# Design review: a minibinder for the bacterial Trp operon repressor

Target, the Trp operon repressor: MQTDYDDLIKIFTNITDEKSMKQLFEELFTAGEQKDFTLRWNLMKDLYRGIPQREIAANYKISLCKITRGSKILKQKGSYCRKILSDRYDDHLHI

Starting binder: SSLRAAQALLAMVEAGEENPEMERLYDRAAEGDWSFSDEEWALIDKSYEEVSKKKGIRTKDDILKYLEKEYGIDEPWLEEIIAKAQ

Folding the sequences together gives this model.
């Protein structure tokens, strides 16, 4: 059976405005899940900016294992998280 | 041994996303608490067998290089964690 996961991804990629995306995100995910996704992204930002893993864990009071695994995601070849963060934080106004 | 501690760290972090017990063991070990039960060590050893077979990692040096390269756990921190295991 074709999984419905790919259908959900396609729905998200077809939404082009923030208001609609926010509404769908909040309808599909519980408040706790929303918090977890937000926290995970914040951890990725801190890791990319070079904050030491133990300091991140202390600041958010979260499992160090989750932070260590986030570091692996950023270090993997072709990481899309790293691509997004590179575009945001690296100097890319050059020619 | 220091090899055993390195093996355990790798096994726990690799399994931690899908296994809350391994996540908790990683957090304890990374903070210097290696007081694991025989049952906890059995889980770690089984998990390590799977990791080592799949990745071909055999020596302490290879494990530490893998942890630093793939997970960003630098050498001073790794040495601190491993020293607490002894």

Every verdict on binding comes from a predicted interface, so structures and outcomes alike are computed, not measured.

## Tyr26 to Glu, Lys69 to Arg, Glu70 to Gln

Binder Tyr26, in helix 2, rests against target Leu64, Cys65 and Thr68 and hydrogen-bonds to Thr68. In helix 4, Lys69 and Glu70 only graze the target. This mutant is dropped, as it is predicted to bind far worse. No reliable pose emerges, plausibly because Glu26 brings a charge onto a largely nonpolar patch, though the other edits may contribute.

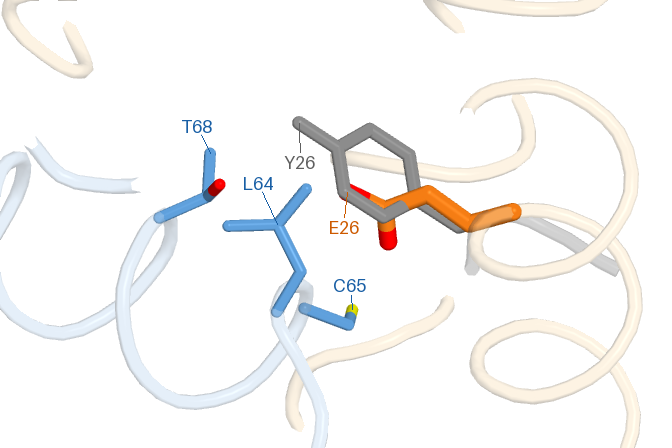
Tyr26 to Glu, laid onto the earlier pose, with the old side chain gray, the new one orange, and target Leu64, Cys65 and Thr68 blue. Only one of the repeated predictions is pictured each time, with dashes for its possible hydrogen bonds; the discussion ignores those that don't recur across predictions.

## Asp45 to Asn, Arg58 to Lys, Lys69 to Glu

Binder Asp45 (helix 3) and Arg58 (a loop) have no lasting target contact, and Lys69 brushes target Lys75. Predicted binding stays about level, so the starting design remains. Glu69 also just brushes Lys75, which suggests the contact is too marginal for a charge reversal to matter.

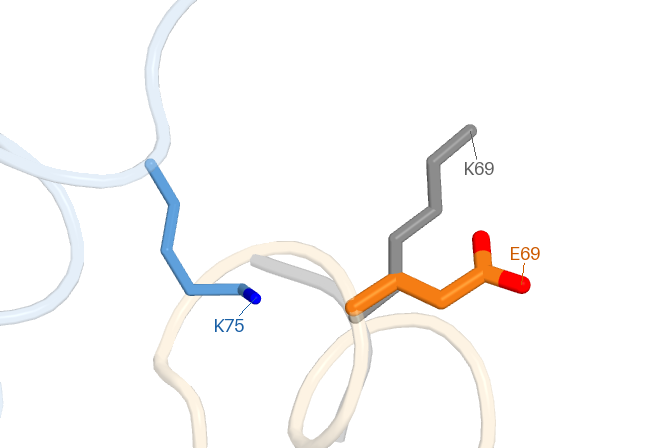
Lys69 to Glu, with target Lys75.

## Val13 to Leu, Tyr26 to Met

Binder Val13, in helix 1, touches target Thr68, part of the patch that Tyr26 covers. Against the best design so far, the computed outcome is positive, and both edits carry forward.

Leu13 reaches target Cys65 as well as Thr68, while Met26 keeps Leu64 and Cys65 but leaves Thr68. Binder Glu17 gains a salt bridge to target Lys72, although Glu23 and Asp27 shed some contacts. The longer leucine and flexible methionine may fit this patch better together, and the tyrosine's hydrogen bond appears dispensable.

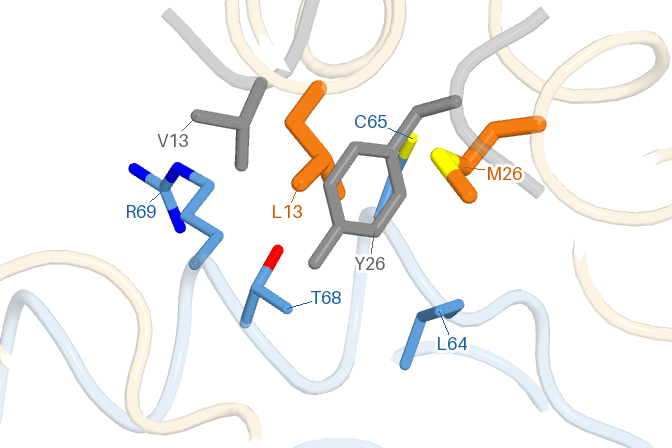
Tyr26 to Met and Val13 to Leu, with target Leu64, Cys65, Thr68 and Arg69.

## Leu13 to Ile, Tyr71 to His, Trp77 to Tyr

Binder Leu13 contacts target Cys65 and Thr68. Tyr71 (helix 4) lies against target Thr68 and Lys72, and Trp77 (helix 5) covers target Gln53, Arg54 and Leu64. The edits sharply reduce predicted affinity and are discarded.

Tyr77 keeps the same partners, but Ile13 loses steady contact and His71 only skims the surface. Poorer packing around target Thr68 probably outweighs the new backbone hydrogen bonds from binder Gly72 and Asp74.

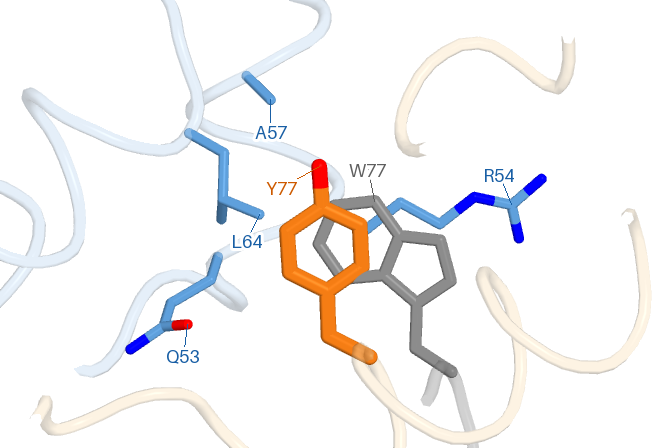
Trp77 to Tyr, with target Gln53, Arg54, Ala57 and Leu64.

## Glu17 to Asp, Glu80 to Lys

Binder Glu17 (helix 1) leans on target Arg69 and pairs with Lys72, while Glu80 (helix 5) forms a salt bridge with target Arg54. This mutant is one to drop, with far weaker modelled binding. The shorter Asp17 moves its bridge to Arg69, and Lys80 has no stable partner. Replacing the acid beside Arg54 with a like charge is a likely cost, though neither edit is isolated.

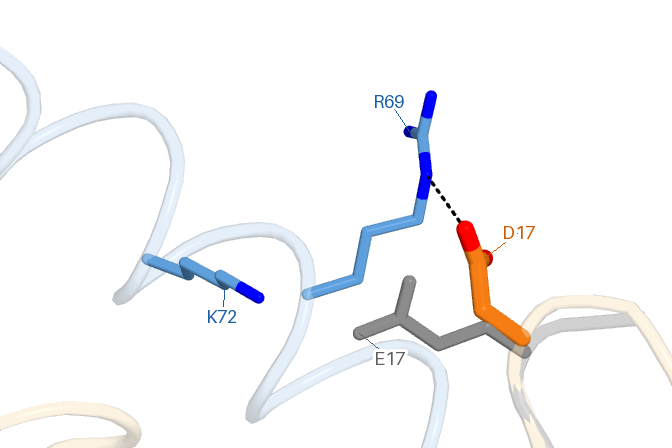
Glu17 to Asp, with target Arg69 and Lys72.

## Met26 to Lys, Tyr71 to Pro, Asp74 to Glu

Binder Met26 sits on target Leu64 and Cys65. Besides its packing, Tyr71 hydrogen-bonds through its backbone to target Gln53, while Asp74, in the following loop, has no steady contact. Predicted binding falls steeply, and the edits are left behind. There is no dependable pose to inspect, but lysine may be too polar for the patch, and proline may distort the end of helix 4.

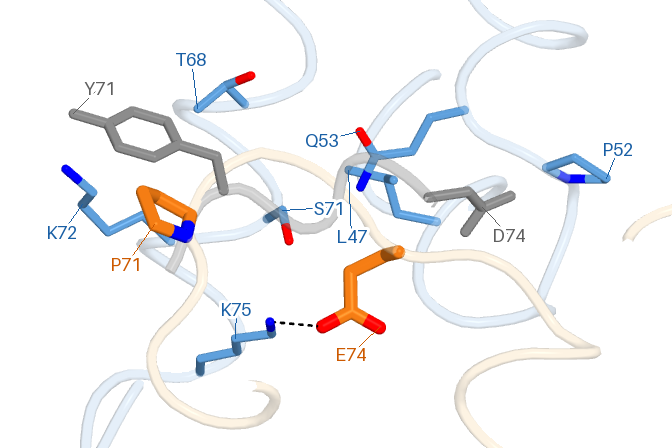
Tyr71 to Pro and Asp74 to Glu, with target residues including Gln53, Thr68, Ser71 and Lys72.

## Glu17 to Gln, Glu23 to Gln, Tyr71 to Thr

Binder Glu17 pairs with target Lys72, and Tyr71 meets Thr68 and Lys72. Glu23, in helix 2, bridges to target Lys66, hydrogen-bonds to Ser63 and touches Cys65. The computed result is negative, so the best design so far stands.

Gln17 gains a hydrogen bond to Thr68, but the salt bridges vanish, Gln23 keeps only Cys65, and Thr71 no longer reaches Lys72. Binder Leu13 and Met26 also lose some packing. Neutral amides probably suit this basic surface less well than acids.

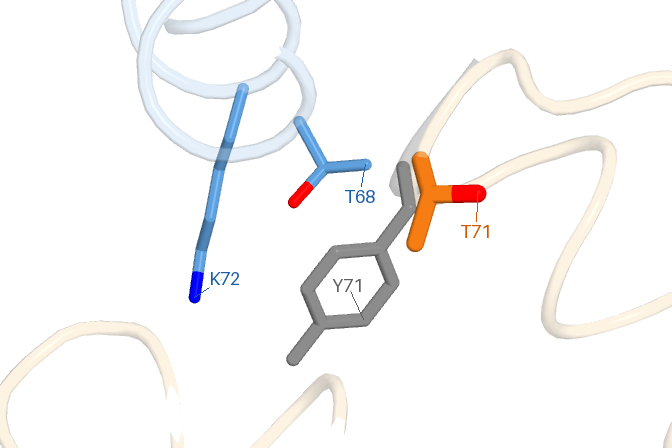
Tyr71 to Thr, with target Thr68 and Lys72.

## Glu17 to Asp, Asp27 to Ser

Binder Glu17 spans target Arg69 and Lys72. Asp27, in helix 2, sits against target Ser63 and hydrogen-bonds to the backbone of Leu64. The edits lower expected affinity and are not kept.

Asp17 again bridges to Arg69, and Ser27 loses the backbone bond, perhaps for lack of reach and charge. The setback is smaller than when Asp17 comes with Lys80, which suggests that the charge reversal at binder position 80 has its own cost.

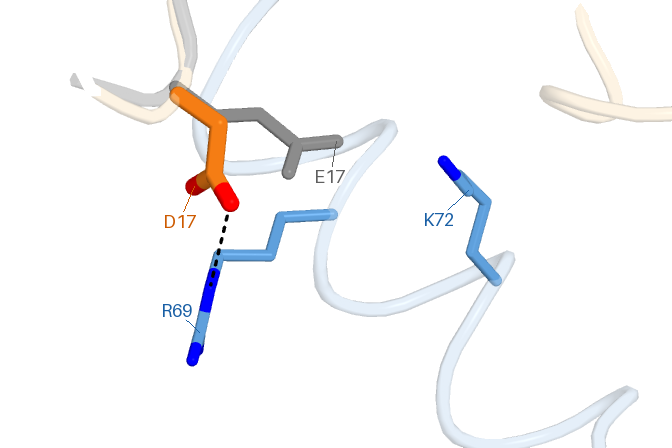
Glu17 to Asp, with target Arg69 and Lys72.

## Asp27 to Phe, Trp77 to Gln, Glu80 to Trp

Binder Asp27 holds the backbone of target Leu64, Trp77 covers that leucine along with Gln53 and Arg54, and Glu80 pairs with Arg54. The mutant is rejected, with much poorer predicted binding. It finds no convincing pose. Bulky rings replace interacting acids and a polar group replaces a hydrophobic one, and any of these could be responsible.

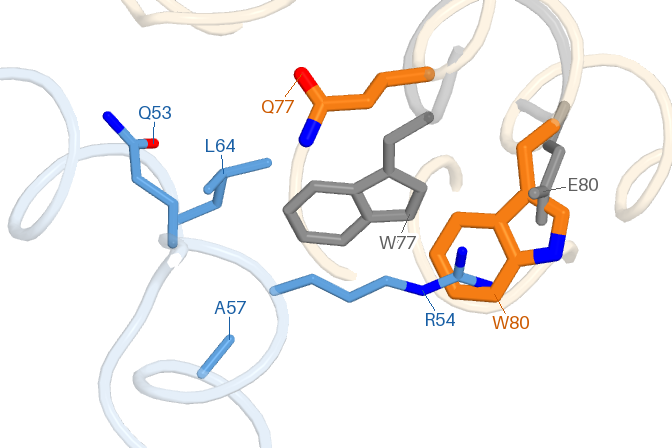
Trp77 to Gln and Glu80 to Trp, laid onto the earlier pose, with target Gln53, Arg54, Ala57 and Leu64.

## Gly16 to Thr, Glu23 to Pro, Asp27 to Glu

Binder Gly16, in helix 1, lightly touches target Cys65, while Glu23 and Asp27 engage the target from Ser63 to Lys66. Modelled binding heads sharply downward, and nothing carries forward. The pose is too uncertain to explain why. Proline may disrupt helix 2 while removing a salt bridge, and the larger side chains at 16 and 27 may crowd the interface.

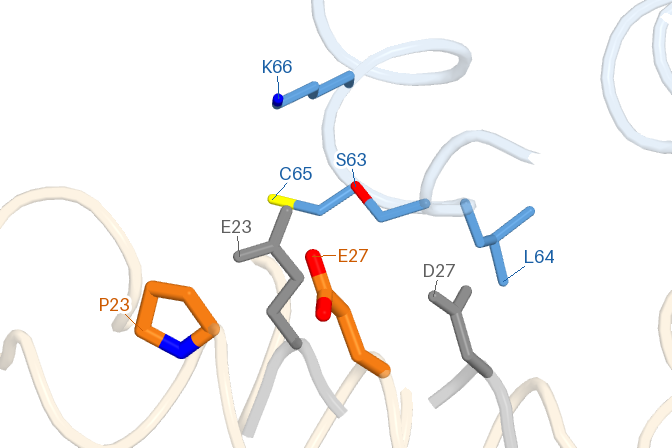
Glu23 to Pro and Asp27 to Glu, with target Ser63, Leu64, Cys65 and Lys66.

## Tyr71 to Arg, Ile73 to Val, Trp77 to Leu

Binder Tyr71 and the loop residue Ile73 both touch target Thr68, and Trp77 lies over target Gln53, Arg54 and Leu64. The computed comparison favors this mutant, which becomes the best design so far.

Arg71 hydrogen-bonds to target Thr68 and the backbone of Cys65, and makes a backbone-to-backbone bond with Lys72 despite their like charges. Val73 keeps Thr68, and Leu77 keeps Arg54 and Leu64. Binder Leu13 now reaches Leu64, while Glu14 and Glu17 gain bridges to target Lys72 and Arg69, respectively. Arginine's long reach and the smaller hydrophobic side chains may allow a closer fit, but the credit belongs to the set.

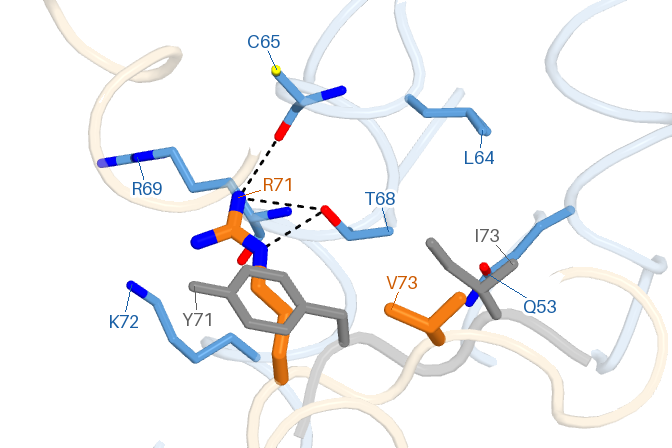
Tyr71 to Arg and Ile73 to Val, with target Gln53, Leu64, Cys65, Thr68, Arg69 and Lys72.

## Arg24 to Lys, Glu31 to Asn, Lys60 to Leu

Binder Glu31, in helix 2, now forms a salt bridge with target Arg54. Arg24 (helix 2) and Lys60 (helix 4) have no regular target contact. The edits greatly weaken predicted affinity and are set aside.

Asn31 only grazes Arg54, binder Glu14 loses its bridge, and Arg71 loses its bond to target Cys65 and its packing against Thr68. These distant losses suggest a shift in the binder's shape or seating, but the contacts do not reveal which edit causes it.

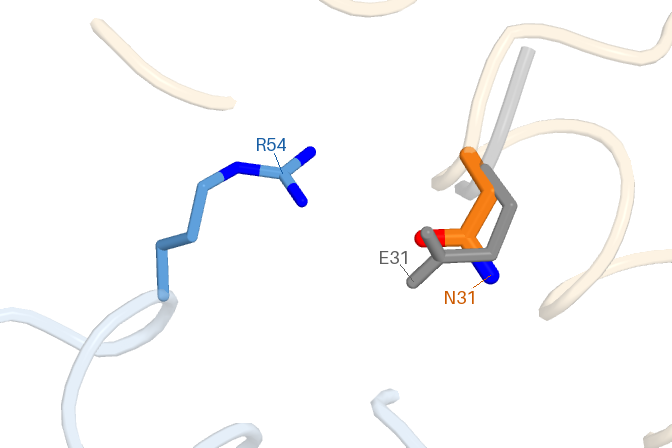
Glu31 to Asn, with target Arg54.

## Arg71 to Tyr, Gly72 to Asn, Val73 to Ile

Binder Arg71 bonds to target Cys65 and Thr68, the Gly72 backbone bonds to target Gln53 and Ser71, and Val73 touches Thr68. This mutant is dropped, being expected to bind far worse. No trustworthy pose results. Tyr71 and Ile73 are tolerated in earlier designs, so the loop may need glycine's backbone freedom. However, those designs have Trp77, and the reversions may be less compatible with Leu77.

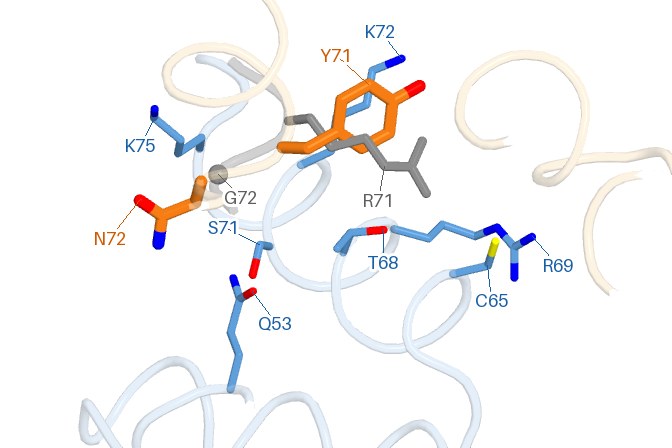
Arg71 to Tyr and Gly72 to Asn, with target residues including Gln53, Cys65, Thr68 and Ser71.

## Leu13 to Phe, Asp74 to Ser, Leu77 to Asn

Binder Leu13 meets target Leu64, Cys65 and Thr68. Asp74 now hydrogen-bonds with target Gln53, and Leu77 rests on Arg54 and Leu64. Predicted binding drops a long way, and the edits are discarded. Without a credible pose the cause is uncertain: Phe13 may be too bulky, Ser74 may lose bonds to Gln53, and Asn77 offers little nonpolar surface.

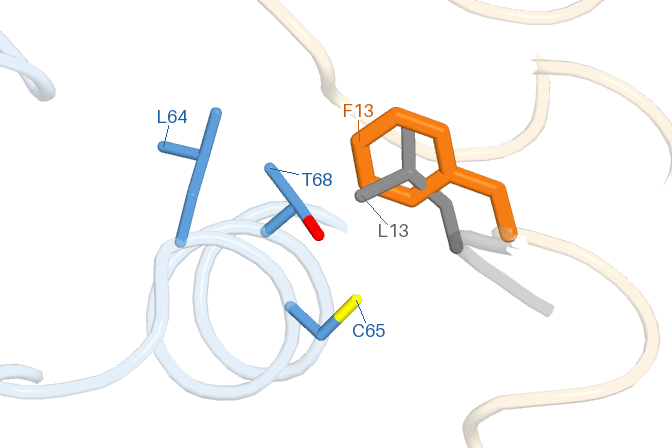
Leu13 to Phe, with target Leu64, Cys65 and Thr68.

## Lys46 to Ala, Glu50 to Ala

Both binder residues lie in helix 3, without steady target contact. The computed outcome is roughly flat, and the best design so far is unchanged. The alanines do not engage the target either. Binder Leu13 loses target Leu64, and Glu14 and Arg71 lose bonds to target Lys72, so these particular contacts may matter little.

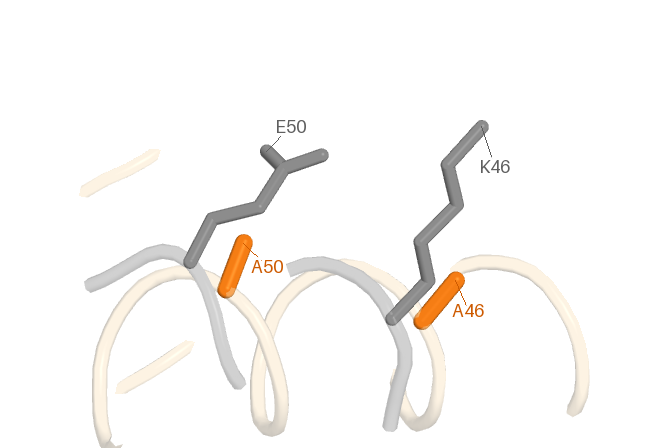
Lys46 to Ala and Glu50 to Ala, with no target residue near enough to draw.

## Arg71 to Tyr, Val73 to Gln

Binder Arg71 and Val73 both press on target Thr68, with the arginine adding hydrogen bonds. The edits strongly reduce modelled affinity and are rejected. No reliable pose appears even with binder Gly72 intact, so the glycine edit need not explain the earlier Tyr71 reversion's result. Losing arginine's bonds may hurt both mutants, and polar Gln73 may add to the cost here.

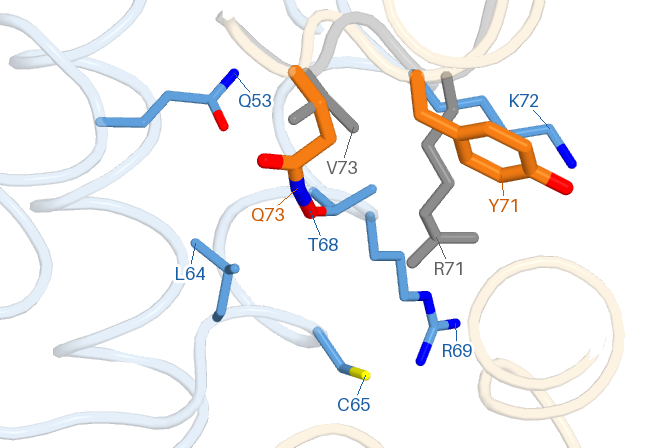
Arg71 to Tyr and Val73 to Gln, with target Gln53, Leu64, Cys65, Thr68, Arg69 and Lys72.

## Glu31 to Asn, Thr59 to Ser, Glu68 to Leu

Binder Glu31 pairs with target Arg54, the loop residue Thr59 has no stable target contact, and Glu68 (helix 4) skims target Lys75. This mutant is a keeper, predicted to bind better.

The contacts do not explain the gain. Asn31 gives up the bridge, Ser59 and Leu68 add no contacts, and binder Ala30 loses its packing against target Leu64. Since Asn31 also occurs in a far poorer mutant, the accompanying edits probably decide the direction.

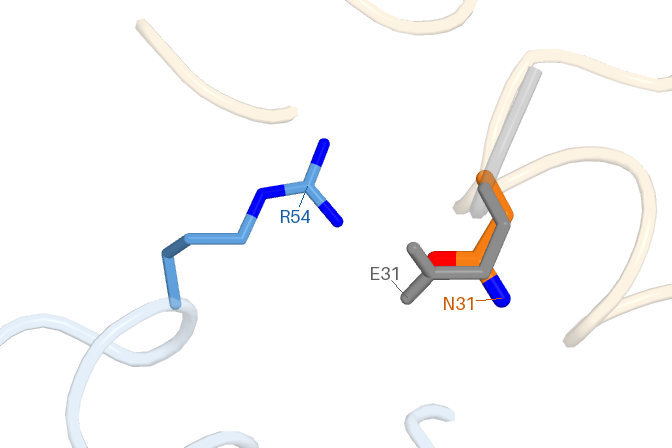
Glu31 to Asn, with target Arg54.

## Val73 to Glu, Ile81 to Thr

Binder Val73 rests on target Thr68, and Ile81, in helix 5, just reaches target Leu64. Predicted binding declines steeply, and neither edit is kept.

Glu73 contacts target Gln53 in place of Thr68, and Thr81 loses touch. Binder Gly72 gains a backbone bond to target Lys75, but Leu13, Glu14 and Ala30 lose contacts. A charge at position 73 may displace the loop, while threonine may loosen the packing of helix 5.

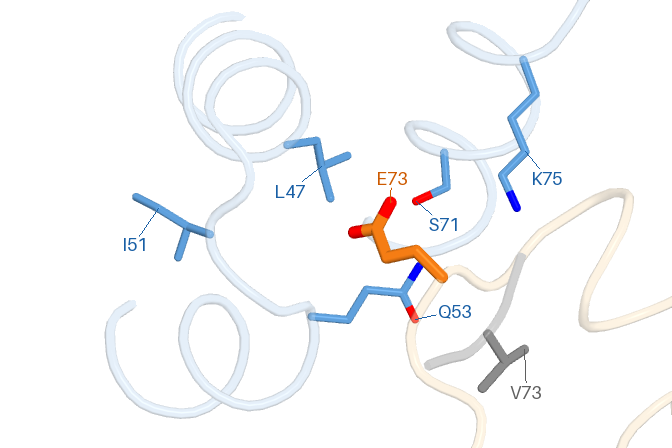
Val73 to Glu, with the old binder laid onto the new pose, beside target Leu47, Ile51, Gln53, Ser71 and Lys75.

## The final design and what the target wants

The overall best design carries Val13 to Leu, Tyr26 to Met, Glu31 to Asn, Thr59 to Ser, Glu68 to Leu, Tyr71 to Arg, Ile73 to Val and Trp77 to Leu. It is predicted to bind far better than the start, with a confidently modelled interface.

Final binder: SSLRAAQALLAMLEAGEENPEMERLMDRAANGDWSFSDEEWALIDKSYEEVSKKKGIRSKDDILKYLLKERGVDEPLLEEIIAKAQ

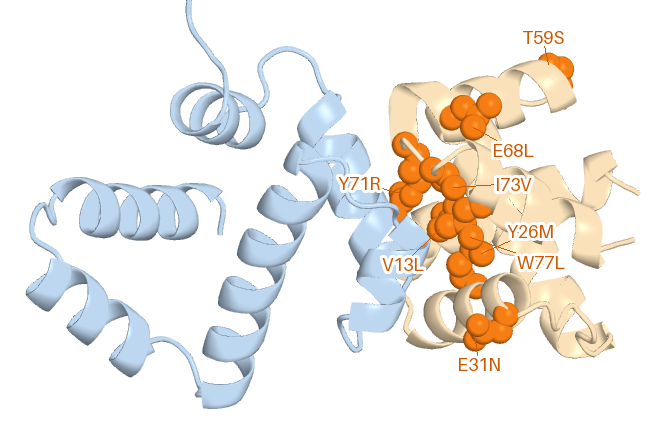
The final complex, with the target pale blue, the binder pale orange, and side chains that differ from the start as orange spheres.

The predictions favor medium-sized nonpolar side chains over target Leu64, Cys65 and Thr68, supplied by binder Leu13, Met26, Val73 and Leu77. Beside them, binder Arg71 hydrogen-bonds to Thr68 and the Cys65 backbone. The adjoining loop holds target Gln53 through Gly72 and Asp74, and target Ser71 through Gly72.

Around that center, they favor acids facing the target's basic residues: binder Glu14 and Glu17 toward Lys72 and Arg69, Glu23 toward Lys66, and Glu80 toward Arg54. Binder Asp27 suits the backbone of target Leu64. The bridge from binder position 31 appears expendable, and the edits tried in helix 3 make little difference.

Because the edits come in groups, preferences at single positions remain inferences. With that limit, the predictions argue against charged or strongly polar residues at binder positions 26, 73 and 77, isoleucine or phenylalanine at 13, proline in the contacting helices, and giving up Arg71 once it is in place. They also favor keeping both the charge and the length of the acids at 17, 23, 27 and 80.